User: What is the target, and where does the binder sit on it?
Target: MKPERILVPLDGSLLAEGAIQTAAGLARGSGGTLVLLRAAEAHTLPGADPTDAQVAVVREAEEYLTAVAARLGEEGVKGVETSVWYGPPATAIIEAARLQKGDLIVMTTHGRSGLGRLILGSVAESVLRGTTTPILLLRAPGAPLEAPKGAGQARPSREVGGV
Starting binder: MKKKEKYIEADLIYKDKDDEPHEIGFLQRIRLVKGIKKWKKFIKDVAELILNGIENFKIDKDELKKAIKKLEKELDKAEEEFEEEEEEEEE

Backbone model:
């Protein structure tokens, strides 16, 4: 049995986009659909009209996903869909897996365990608790282990934590 | 199936021939219901897709095959635990 609908949660960051090429390769090999997913949340001040903020963030998420899908189409990736959800990222991923029949979730993570296990971030941990859909976690290779600015030299350090 | 939800965590963690780490994890929550054999097959099929080449990785196929077998053993062990717990409840 091969994955038919592969969810790729994106947040506009280069880290999250690191999952796209792996997920596209899996979709190509399986003949499945790649579903690009973004959660959008508006944070408005008290007294502001929250409806206008919601429309703006949803529109921005749609434009972002449309642009990513267009680039994938130009690269020859077929079967790309986009999906925007209003709300917290973990909720959006859980609901998309259920309602849009996602059968594999592909995400990236920063950290590595001292025991060789991938370290869960809070979003991935919440998704794992809320769905039975499998999660493929990818470590971003070559990611810096320390802050890129303000240090004269790279100082390797042991890191404990997740995405 | 109350009290019988279990999490299966299966990892593909290996280093290639150039000693560069490749960390790929399968994480899923499995209930004690029909279908655990379907999930085992699904995970194996995804691992085989990875074996056939994610373009950006230099993969040692023997190390990846070892990791796949380890995942299969972990899933087999979990299946046995589910079956044993079902038998105890029936008594």

Model: The target is a UspA (universal stress protein) domain-containing protein from the bacterial candidate phyla. The site centres on its strand from Ile135 to Arg139, with neighbouring helices, loops and the N-terminus. The 91-residue minibinder lays its second strand alongside that target strand, with its first helix nearby. All structures and outcomes here are computed and would need experiments to confirm them.

User: Tell me if Leu49Val, in the binder's first helix, compromises predicted binding.

Model: Yes, it does. In the parent, meaning the best design so far, Leu49 rests against the target's Pro3, Leu26, Gly29 and Ser30. The valine design has no reliable pose, but its shorter, β-branched side chain probably fits this patch less well.

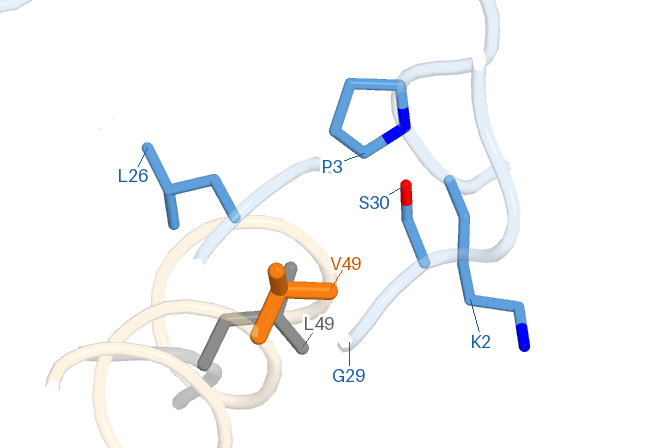
Leu49Val near target Pro3, Leu26, Gly29 and Ser30, with the old side chain gray, the new one orange and target residues blue. Each close-up shows one of several predicted models, with close polar atoms joined by dashes; some don't hold up in repeat predictions, and the text doesn't count them.

User: In the model, does Glu9Asp, in the first strand, tighten or loosen the complex?

Model: It loosens the modelled complex. Binder Glu9 forms a salt bridge with target Arg117. Aspartate keeps the charge but is one carbon shorter, so reach may be the problem, although its placement is uncertain.

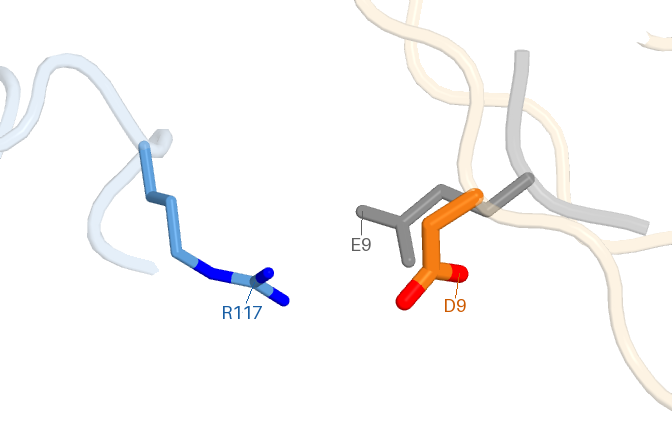
Glu9Asp beside target Arg117.

User: Is Phe42Val, in the first helix, predicted to make the binder bind better?

Model: No, it is predicted to bind worse. The binder's Phe42 ring nestles among target Met1, Pro3, Asp103, Leu104 and Pro134. No dependable pose emerges with valine, which is likely too small to cover this largely nonpolar surface.

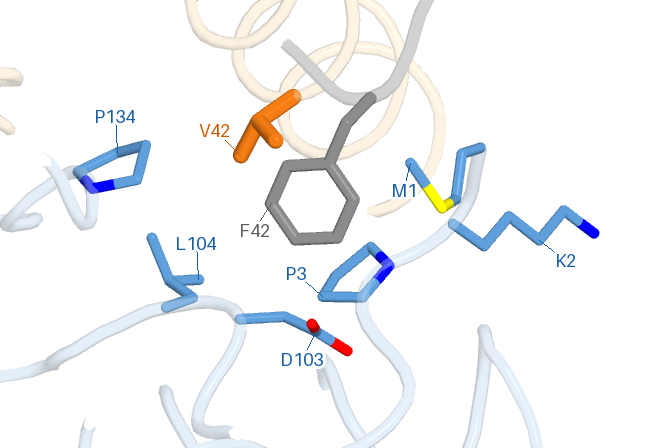
Phe42Val among target Met1, Pro3, Asp103, Leu104 and Pro134.

User: Is Phe42Arg a predicted improvement or a regression over the parent?

Model: A regression, again with unresolved contacts. Arginine is long and could in principle pair with target Asp103, but it would bring charge into mostly greasy surroundings. Both substitutions suggest that the broad, nonpolar ring matters.

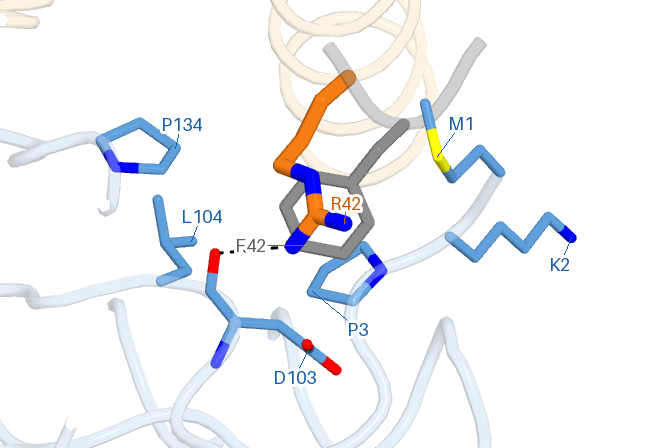
Phe42Arg with target Met1, Pro3, Asp103, Leu104 and Pro134.

User: Tell me if Lys38Asn with Leu49Ile, both in the first helix, compromises modelled binding.

Model: Yes, modelled binding suffers, and the pose becomes uncertain. Binder Lys38 lies against target Met1, which the shorter asparagine may not reach. Isoleucine matches leucine's size but branches near the backbone, like the earlier valine. Shape could therefore matter at position 49, though either substitution may be responsible.

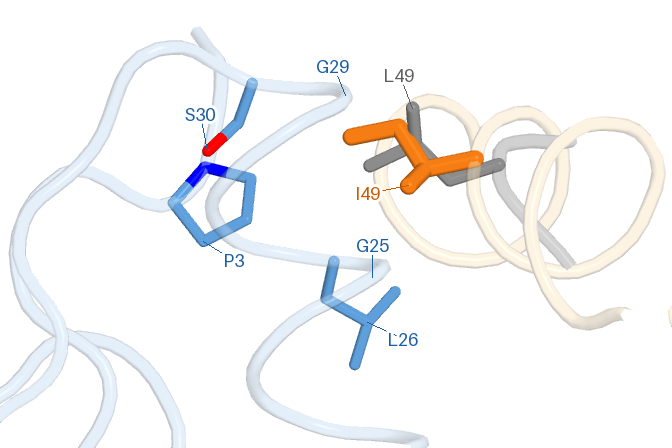
Leu49Ile near target Pro3, Leu26, Gly29 and Ser30.

User: Does Val46Ala, in the same helix, tighten or loosen the computed complex?

Model: It loosens it. Binder Val46 touches target Pro3 and Leu104. Alanine's lone methyl group plausibly leaves a gap there, though the model cannot place this design with confidence.

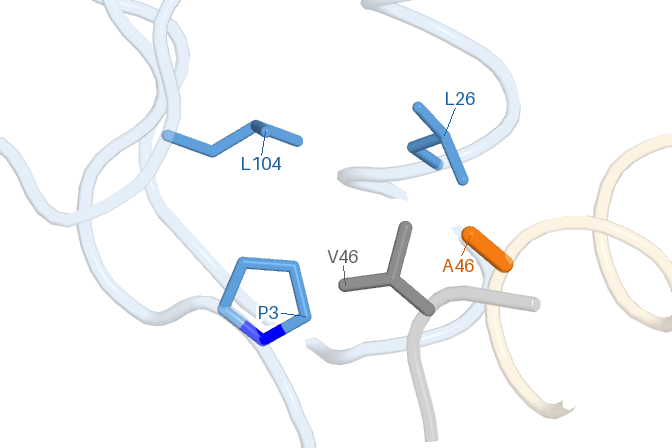
Val46Ala with target Pro3, Leu26 and Leu104.

User: Do Phe26Trp, Lys38Arg and Ile50Gln together improve predicted binding?

Model: No, predicted binding falls. The binder's Phe26, in the second strand, sits on target Leu136, while its helical Lys38 meets target Met1 and its Ile50 grazes target Leu26 and Leu136. Tryptophan might crowd the site, or glutamine might be too polar beside the leucines. With three substitutions and no trustworthy pose, the cause stays open.

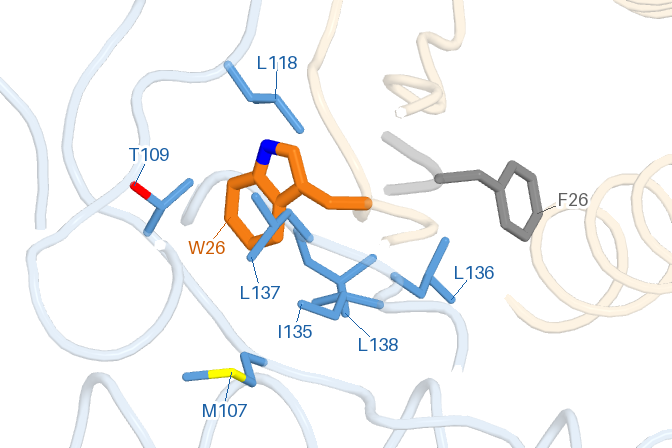
Phe26Trp, laid onto the parent's pose, near target Ile135, Leu136, Leu137 and Leu138.

User: In the predictions, is Lys41Tyr, in the first helix, an improvement or a regression?

Model: A regression. Binder Lys41 only brushes target Met1, and the tyrosine design has no settled pose, so the contacts do not explain the loss. The starting design remains the parent.

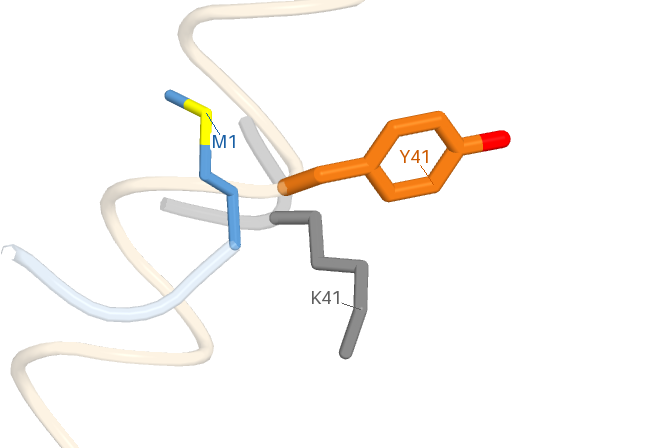
Lys41Tyr beside target Met1.

User: Tell me if Asp11Pro with Gly25Thr, one in each strand, compromises predicted binding.

Model: It doesn't; it strengthens it. Binder Asp11 has no lasting target contact, whereas Pro11 lightly touches target Arg112. Thr25 keeps glycine's backbone hydrogen bonding with target Leu137 and adds a side chain against target Leu118. The pose shifts: binder Glu9 gains a salt bridge to target Arg112 and contact with Leu118, and binder Glu23 also leans on that arginine. Threonine favors strands, which may help, but neither substitution is tested alone. Both carry forward.

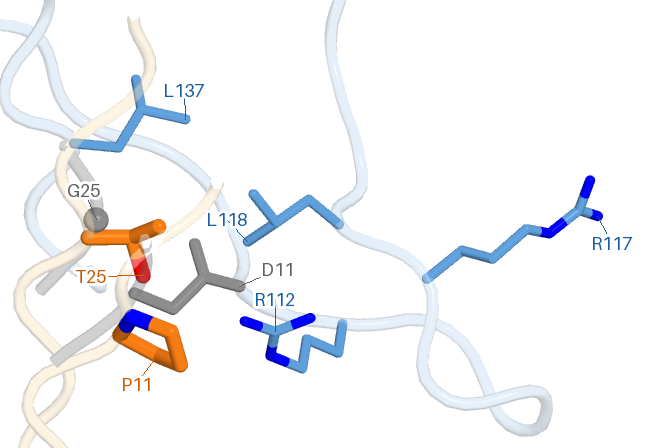
Gly25Thr and Asp11Pro with target Arg112, Arg117, Leu118 and Leu137.

User: Does Arg29Pro, at the end of the second strand, tighten or loosen the modelled complex?

Model: It tightens it, and joins the parent. Binder Arg29 lies along target Arg129 and hydrogen-bonds to the backbone of Leu128 and Arg129. Pro29 instead rests on target Leu128. As the pose moves, binder Arg31 takes up a backbone bond to target Arg129 but leaves Thr132. The binder's Glu23 and Trp39 lose their packing on target Arg112 and Pro134, respectively. Proline may help by stiffening the strand's end and removing a positive charge beside a target arginine.

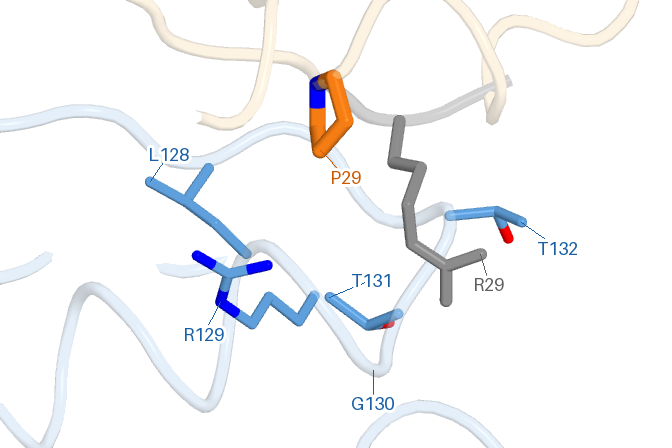
Arg29Pro near target Leu128, Arg129 and Thr132.

User: Is Glu23Lys, in the second strand, expected to improve binding?

Model: No, it is expected to bind far worse. In the current parent, Glu23 forms a salt bridge with target Arg112. Lysine puts a positive charge there instead, likely turning attraction into repulsion. A new contact between binder Leu49 and target Lys2 does not compensate.

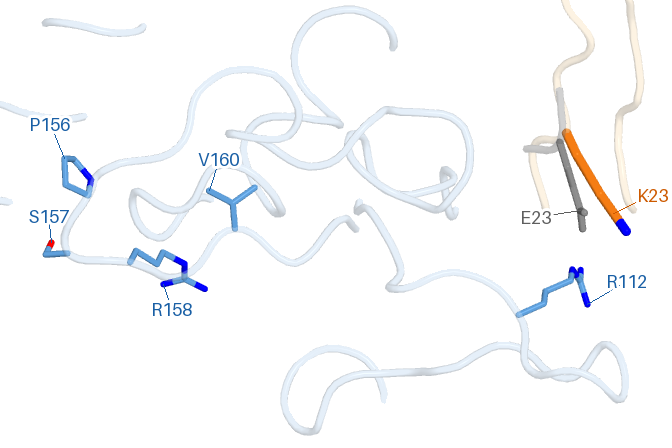
Glu23Lys with target Arg112, Pro156, Ser157, Arg158 and Val160.

User: Is the design with His22Gln, Trp39Phe and Phe42Ile a computed improvement or a regression?

Model: A regression. Binder position 22, in the second strand, goes from no stable contact to grazing target Leu145, while helical position 39 loses its faint touch on target Pro134. Ile42 keeps only target Pro134, giving up Met1, Pro3 and Leu104, and binder Val46 also leaves target Leu104. Losing the Phe42 ring is a likely cause, consistent with the earlier designs, though it is not isolated here.

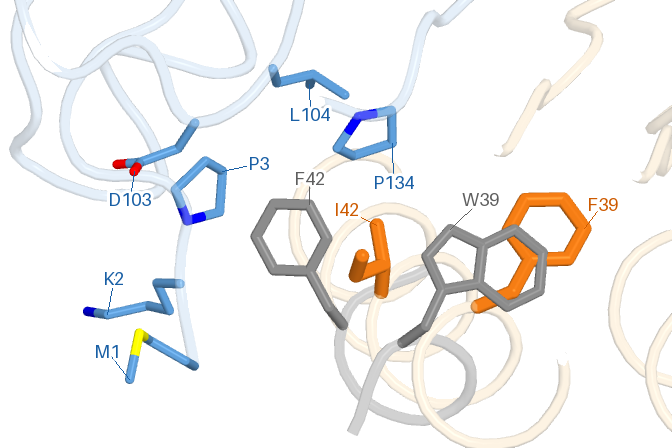
Phe42Ile and Trp39Phe near target Met1, Pro3, Leu104 and Pro134.

User: Tell me if His22Gln alone compromises predicted binding.

Model: It doesn't; predicted binding improves, so Gln22 is kept. Neither histidine nor glutamine holds a steady target contact here. Binder Glu23 regains packing on target Arg112, while binder Leu27 and Val46 lose target Leu118 and Leu104, respectively. These changes do not clearly explain the gain, but the outcome points to Trp39Phe, Phe42Ile or both for the previous loss.

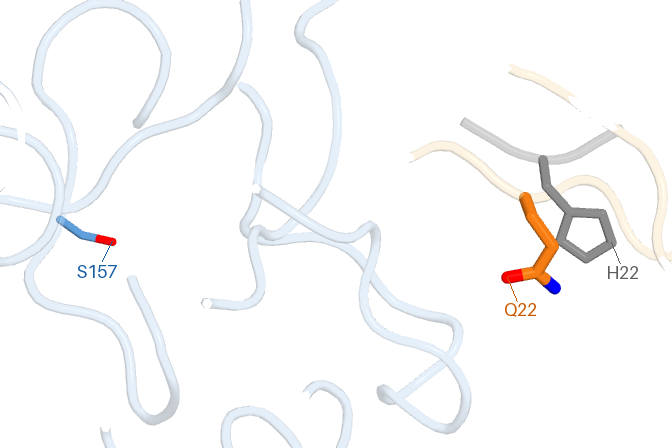
His22Gln with target Ser157.

User: In the model, does Thr25Val with Asp45Asn tighten or loosen the complex?

Model: It loosens the modelled complex greatly. Like binder Thr25, valine contacts target Leu118 and pairs with the Leu137 backbone, but it lacks the hydroxyl that now hydrogen-bonds to target Arg112. In the binder's helix, Asn45 keeps the bond to target Met1's backbone but loses aspartate's packing there, and its charge.

Binder Leu32 also leaves target Arg129. New contacts from binder Glu9 and Leu27 to target Leu118, and a salt bridge from binder Glu23 to target Arg139, do not make up the loss. The missing hydroxyl, the missing charge or both could be responsible.

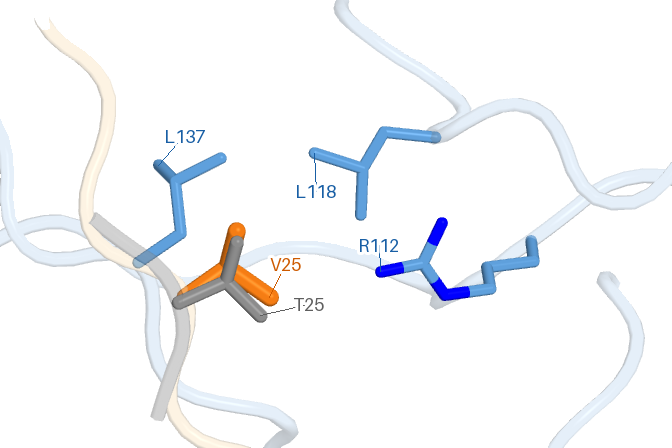
Thr25Val with target Arg112, Leu118 and Leu137.

User: Are Ile13Thr, Ile24Met and Glu74Ser together predicted to make the binder bind better?

Model: Yes, predicted binding goes up, and all three are kept. Binder positions 13, in the first strand, and 74, in the second helix, make no regular target contact before or after. Met24 covers target Leu136 and Leu138 as isoleucine does, perhaps fitting better through its flexibility. Binder Ile50 gains target Thr22, while Glu23 loses its backbone bond to target Arg139, and binder Asp45 and Leu49 lose packing on target Met1 and Pro3, respectively. No single substitution can take the credit.

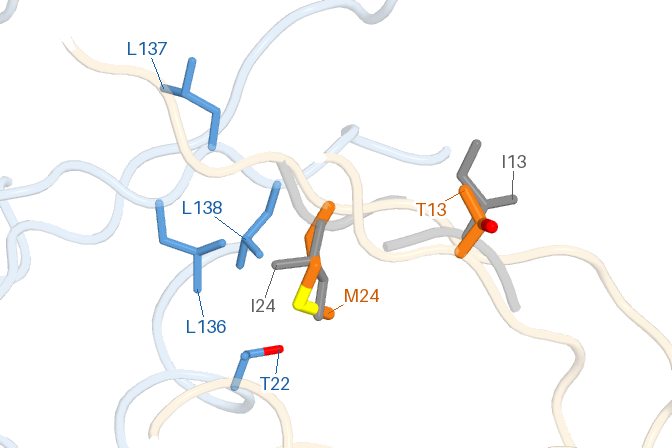
Ile24Met and Ile13Thr with target Thr22, Leu136, Leu137 and Leu138.

User: Which design is best overall?

Model: That last one, which carries Asp11Pro, Ile13Thr, His22Gln, Ile24Met, Gly25Thr, Arg29Pro and Glu74Ser. It is predicted to bind far better than the start, with a confidently modelled interface.
Final binder: MKKKEKYIEAPLTYKDKDDEPQEMTFLQPIRLVKGIKKWKKFIKDVAELILNGIENFKIDKDELKKAIKKLEKSLDKAEEEFEEEEEEEEE

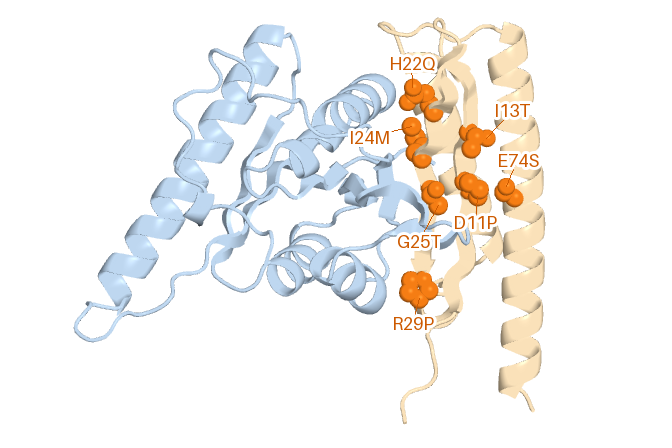
The final complex, with the target pale blue, the binder pale orange and side chains that differ from the start as orange spheres.

User: What does this target want from a binder?

Model: The predictions favor an extended strand, with binder positions 25 and 27 pairing their backbones with target Leu137 and Ile135. Nonpolar side chains accompany it: binder Met24 and Phe26 on target Leu136, and binder Leu27 and Pro29 on target Leu128. Around target Arg112, they favor acidic and hydrogen-bonding partners, namely binder Glu9, Glu23 and Thr25.

On the helix, they favor the binder's Phe42 ring against target Pro3, Leu104 and Pro134, with binder Val46 and Leu49 covering the patch around target Pro3 and Leu26.

They argue against a positive charge at binder position 23, replacing the ring at 42 with a smaller or charged group, and shortening the side chains at 9, 46 or 49. Removing the Thr25 hydroxyl and the Asp45 charge together is also strongly disfavored.